User: The target is the ferric uptake regulation protein of Bacteroides sp. CAG:927: MHIINKHDRIISMLTAAGIRLSHQRMAILQYLLDHNTHPTVADIYDHLHPEFPTLSRTTVYNTLKLLVESGAVTQLDIDTESAHYDADLSPHAHFLCRCCRRVFDVPLPSHPLEVPQGFTTDSVSISYHGLCPSCAKDTLLN
The starting nanobody, numbered sequentially along its chain, is: DVQLVESGGGLVQPGGSLRLSCAASESYLRNGMVAWYRQGPGEQRELVAVITKNGKTNYADSVKGRFTISRDNAKNMVYLLMSNLRPEDTAVYYCNRVIGDPWGQGTQVTVSS
Where does it sit?

Advisor: Across helices and neighbouring loops. Binder Met33, in CDR1, rests against target Met13 and Ala72. CDR2 covers target Ala16 and Ser70, while CDR3 reaches target Arg9, Leu33 and Leu89. All structures and outcomes here are computed, not measured.

User: Does binding get worse or better with asparagine 31 to lysine plus asparagine 58 to arginine?

Advisor: Far worse, by prediction. In the parent, binder Asn31 hydrogen-bonds to the backbone of target Asp122, and binder Asn58 lies against target Thr15 and Ala16. The variant has no reliable pose. Long cationic side chains may fit poorly, but neither mutation can be blamed alone.

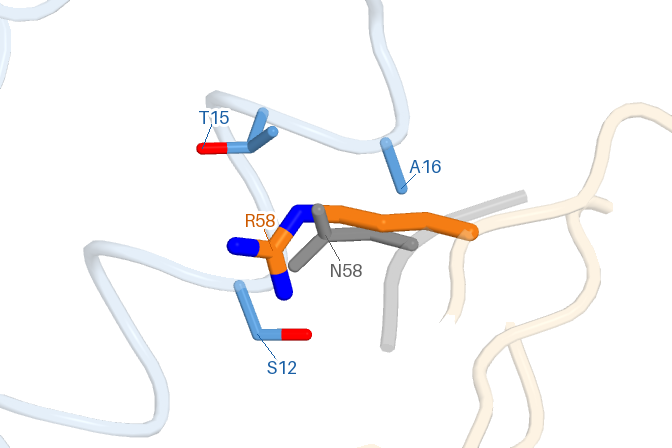
Asparagine 58 (gray) to arginine (orange), with target Ser12, Thr15 and Ala16 (blue). Each close-up shows one of several predicted models, with close polar atoms joined by dashes; the text counts only contacts that most of the models share.

User: Describe the change in affinity from threonine 52 to serine.

Advisor: Predicted affinity rises, and this becomes the parent. Without its methyl group, this CDR2 residue keeps target Ser70 but releases Ala16, as does binder Asn58. Binder Met33 gains target Ala17, suggesting that less bulk lets the interface resettle.

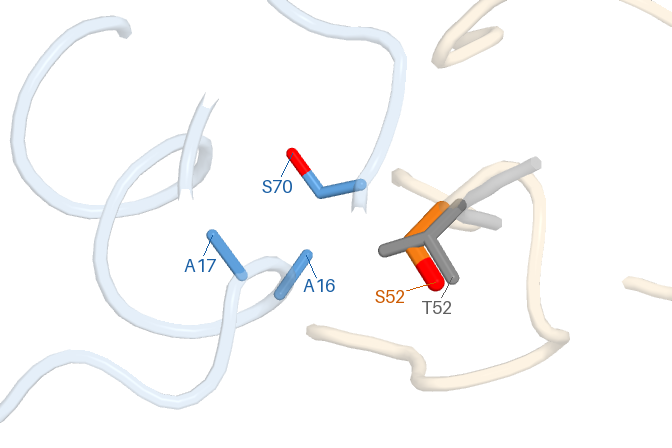
Threonine 52 to serine, with target Ala16, Ala17 and Ser70.

User: How does the methionine 33 to isoleucine variant compare with the parent?

Advisor: It is predicted to bind far more weakly, with no dependable placement. Methionine nestles among target Met13, Ala16, Ala17 and Ala72, its backbone bonding to Gly71. Shorter, branched isoleucine probably cannot follow that path.

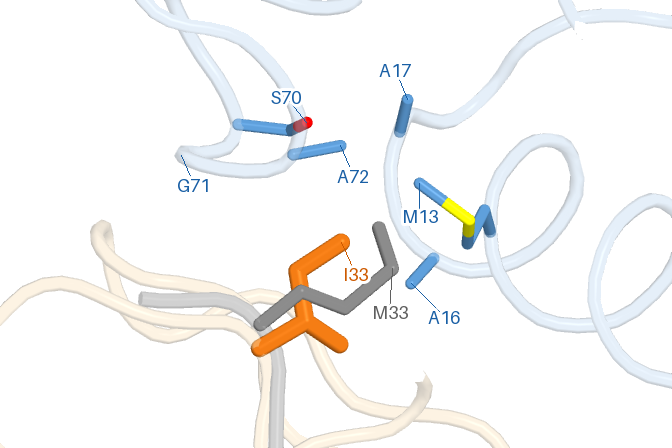
Methionine 33 to isoleucine, with target Met13, Ala17 and Ala72.

User: Is lysine 53 to glutamine plus arginine 97 to threonine a gain-of-binding variant?

Advisor: No, predicted binding drops sharply. The CDR2 lysine lies against target Ser70 and Gly71, bonding backbone to backbone with the former, and the CDR3 arginine leans on target Leu89. The variant's pose is uncertain, and either mutation could be responsible.

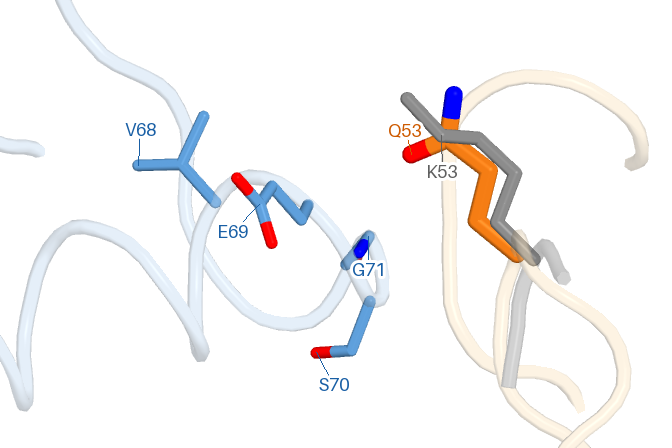
Lysine 53 to glutamine, overlaid on the parent's pose, with target Ser70 and Gly71.

User: Should I expect glycine 32 to histidine plus lysine 56 to arginine to change binding?

Advisor: Yes, for the better in the prediction, and both carry forward. Arginine settles against target Ala16 and Gly18, which lysine only grazes, while histidine brushes target Leu89. Binder Arg45 also gains a backbone hydrogen bond with target Ile3. These contacts do not show which mutation matters.

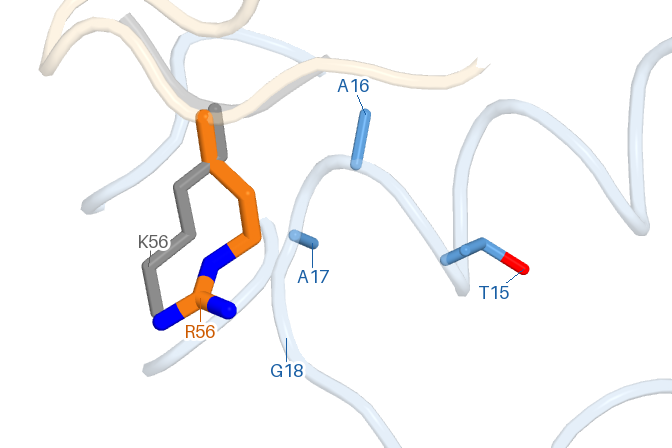
Lysine 56 to arginine, with target Ala16 and Gly18.

User: Is binding worse or better with asparagine 31 to phenylalanine?

Advisor: Most likely neither, as modelled, so the parent stays. The asparagine now only skims target Gly71. The ring reaches target Asp122, but binder Arg45 loses its backbone bond, perhaps offsetting that.

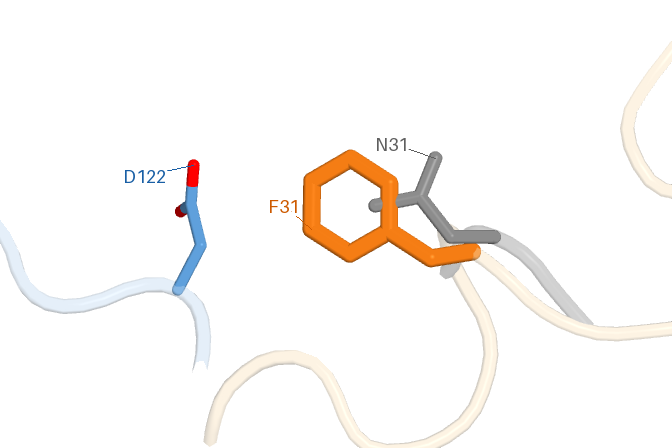
Asparagine 31 to phenylalanine, with target Asp122.

User: What happens to affinity with isoleucine 99 to threonine?

Advisor: Predicted affinity rises, giving a new parent. This CDR3 residue trades hydrophobic contact with target Met13 and Leu33 for hydrogen bonds to the backbone of target Ala87 and Leu89. A small hydroxyl side chain plausibly suits that loop's polar backbone. Binder Val98 also gains a hydrogen bond to target Arg9, and binder Tyr28 meets target Pro91.

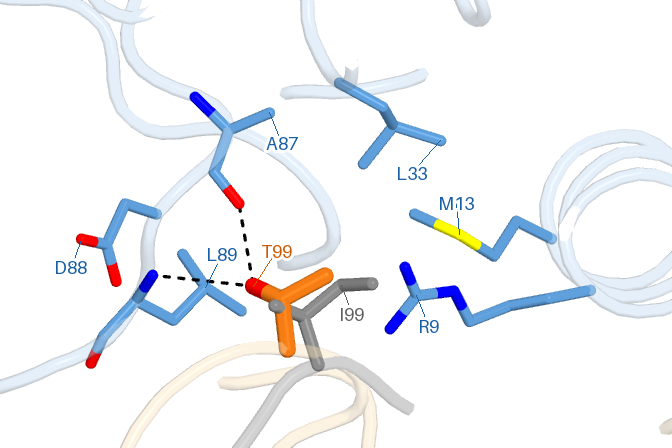
Isoleucine 99 to threonine, with target Met13, Leu33, Ala87 and Leu89.

User: How does the lysine 53 to arginine variant bind?

Advisor: Much like the parent, by prediction, so lysine stays. Arginine adds hydrogen bonds to the backbone of target Val68 and Glu69, but binder Asn54 loses its own to the latter, possibly an even trade.

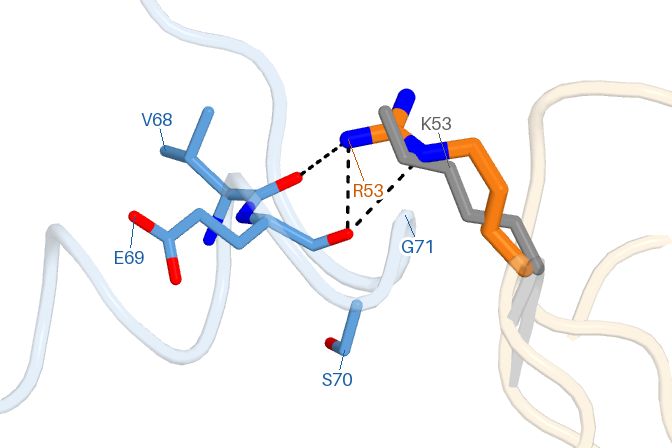
Lysine 53 to arginine, with target Val68, Glu69 and Ser70.

User: Does arginine 97 to asparagine plus aspartate 101 to serine count as a gain?

Advisor: No, predicted binding is unchanged, and neither is kept. Asparagine still touches target Leu89, and serine adds a side-chain hydrogen bond to target Ser90 beside the existing backbone one. CDR3 seems to retain its footing.

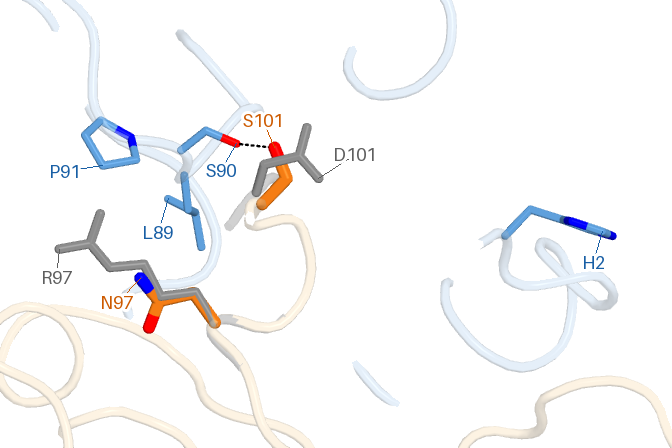
Arginine 97 to asparagine and aspartate 101 to serine, with target Leu89 and Ser90.

User: Should arginine 56 to serine leave binding intact, or change it?

Advisor: It is expected to leave it intact, and the parent stands. Serine loses target Gly18 and scarcely reaches Ala16, suggesting that arginine's packing there contributes little.

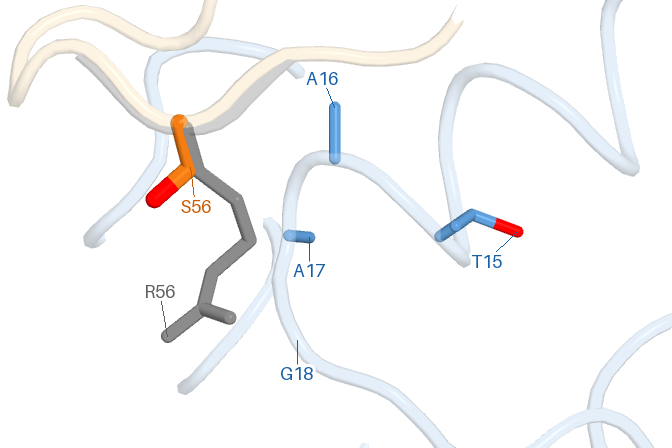
Arginine 56 to serine, with target Ala16 and Gly18.

User: Is reverting arginine 56 to lysine worse or better?

Advisor: Neither, by prediction, so arginine remains. Lysine keeps target Ala16 and loses Gly18. This hints that binder His32 accounts for the earlier paired gain, although the parent has since changed.

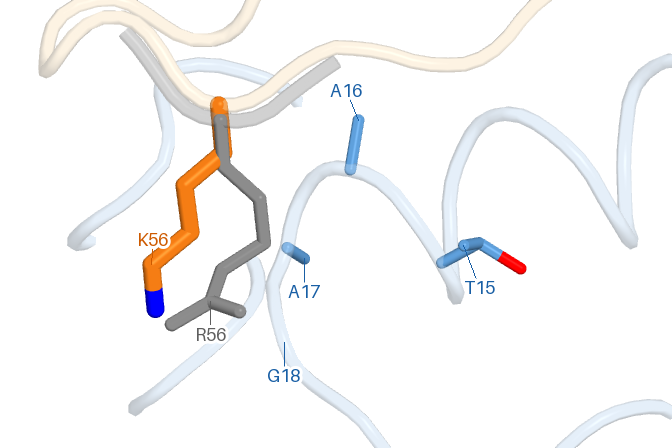
Arginine 56 to lysine, with target Ala16 and Gly18.

User: Describe the effect of methionine 33 to histidine plus glycine 100 to asparagine.

Advisor: Predicted affinity falls steeply, and no trustworthy pose emerges. A polar ring probably suits methionine's niche among target Met13, Ala17 and Ala72 poorly. However, the glycine, which only grazes target Asp88 and Ser90, may supply flexibility that CDR3 needs.

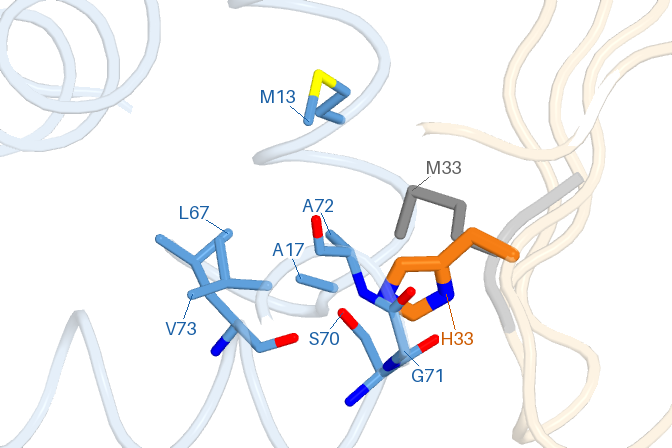
Methionine 33 to histidine, overlaid on the parent's pose, with target Met13, Ala17 and Ala72.

User: How does the serine 27 to glycine variant compare?

Advisor: Its modelled binding is about the parent's, and it is not kept. This CDR1 serine hardly reaches target Thr121 and Asp122, so there is apparently little to lose.

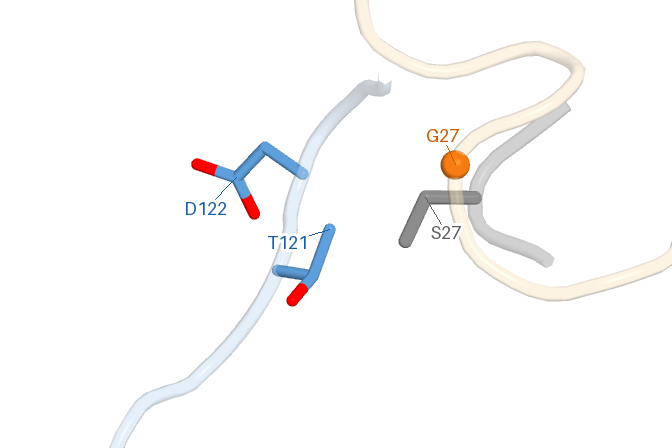
Serine 27 to glycine, with target Thr121 and Asp122.

User: Should arginine 56 to glycine plus threonine 57 to serine be considered a gain?

Advisor: No, it is predicted to be neutral, so the parent stays. Arginine's packing dwindles to a light touch on target Ala16, while binder position 57 is marginal with either residue.

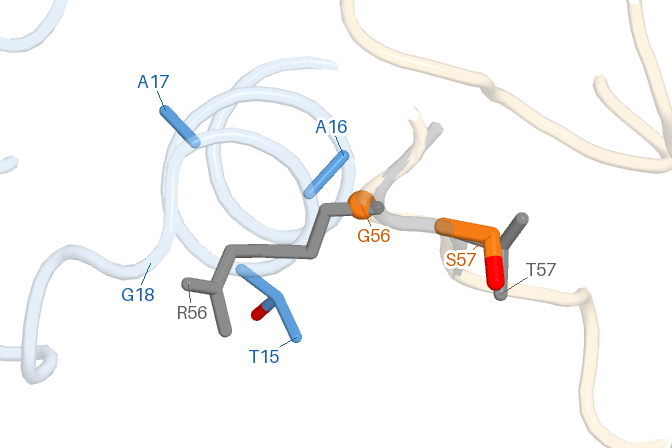
Arginine 56 to glycine and threonine 57 to serine, with target Thr15, Ala16 and Gly18.

User: Should I expect arginine 56 to aspartate to alter binding?

Advisor: Predicted binding stays intact, and the parent is retained. Aspartate gives up close contact with target Ala16 and Gly18. Both are uncharged, which may explain why reversing the charge is tolerated.

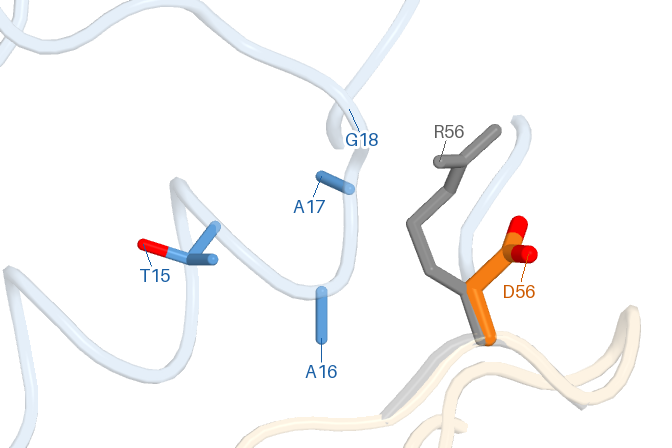
Arginine 56 to aspartate, with target Ala16 and Gly18.

User: Does threonine 99 to asparagine make binding worse or better?

Advisor: Most likely neither, as computed, so threonine stays. Asparagine also bonds to the backbone of target Ala87 and Leu89, and reaches target Arg9 and Leu33, while binder Val98 loses its hydrogen bond. Either small polar residue seems to serve.

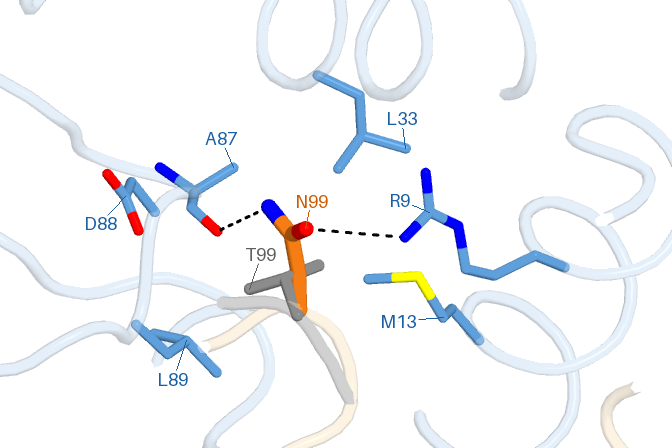
Threonine 99 to asparagine, with target Arg9, Ala87 and Leu89.

User: How does affinity respond to arginine 97 to tryptophan?

Advisor: Predicted affinity falls. Tryptophan lies against target Leu89 and Ser90 but lacks arginine's hydrogen bond to the Leu89 backbone, and binder Thr99 loses its bond to target Ala87. Since asparagine is tolerated here in a paired variant without arginine's bond, bulk disturbing CDR3 is the likelier cause.

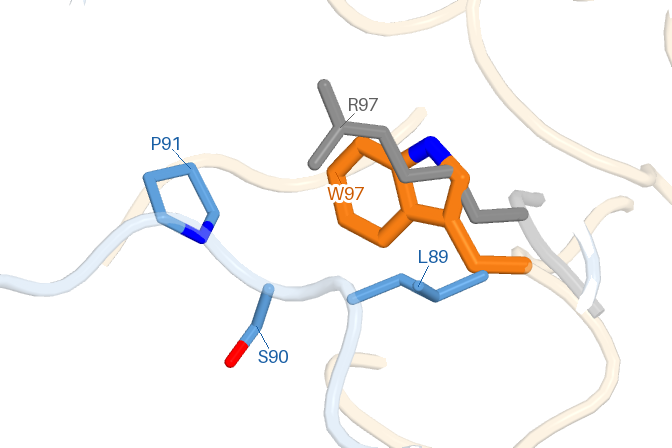
Arginine 97 to tryptophan, with target Leu89, Ser90 and Pro91.

User: How does the aspartate 101 to tyrosine variant bind?

Advisor: About as the parent does, by prediction, and it is not adopted. The ring adds contact with target Ser90, while the hydrogen bond to that residue persists, presumably because it comes from the binder's backbone.

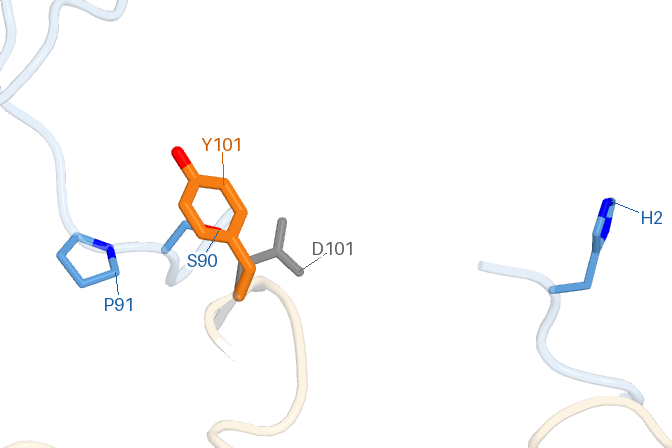
Aspartate 101 to tyrosine, with target His2, Ser90 and Pro91.

User: Which design is best overall?

Advisor: The one combining threonine 52 to serine, glycine 32 to histidine, lysine 56 to arginine and isoleucine 99 to threonine. It is predicted to bind far better than the start, with a confidently modelled interface.
Its sequence is: DVQLVESGGGLVQPGGSLRLSCAASESYLRNHMVAWYRQGPGEQRELVAVISKNGRTNYADSVKGRFTISRDNAKNMVYLLMSNLRPEDTAVYYCNRVTGDPWGQGTQVTVSS

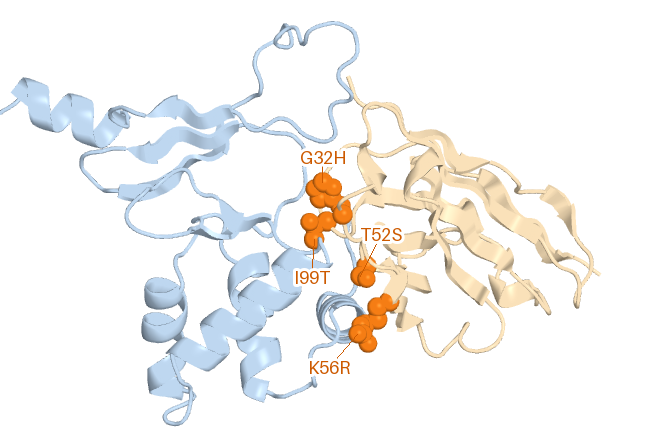
The final complex, with the target pale blue, the binder pale orange and mutated side chains as orange spheres.

User: What does this target want from a binder?

Advisor: The predictions favor flexible, hydrophobic methionine at binder position 33, among target Met13, Ala17 and Ala72, with a small serine at binder position 52. At binder position 99 they favor threonine or asparagine, bonding to the target backbone at Ala87 and Leu89.

Elsewhere on the binder, His32 probably helps, lysine or arginine at 53 holds the target's Ser70 region, and Arg97 supports contact with its Leu89 loop. Binder positions 27, 101 and especially 56 accept the replacements tried, and extra contacts alone do not assure a gain.

The predictions disfavor branched isoleucine at 33 and bulky tryptophan at 97. They also disfavor the binder pairs Lys31 with Arg58, Gln53 with Thr97, and His33 with Asn100, though blame within each pair is unresolved.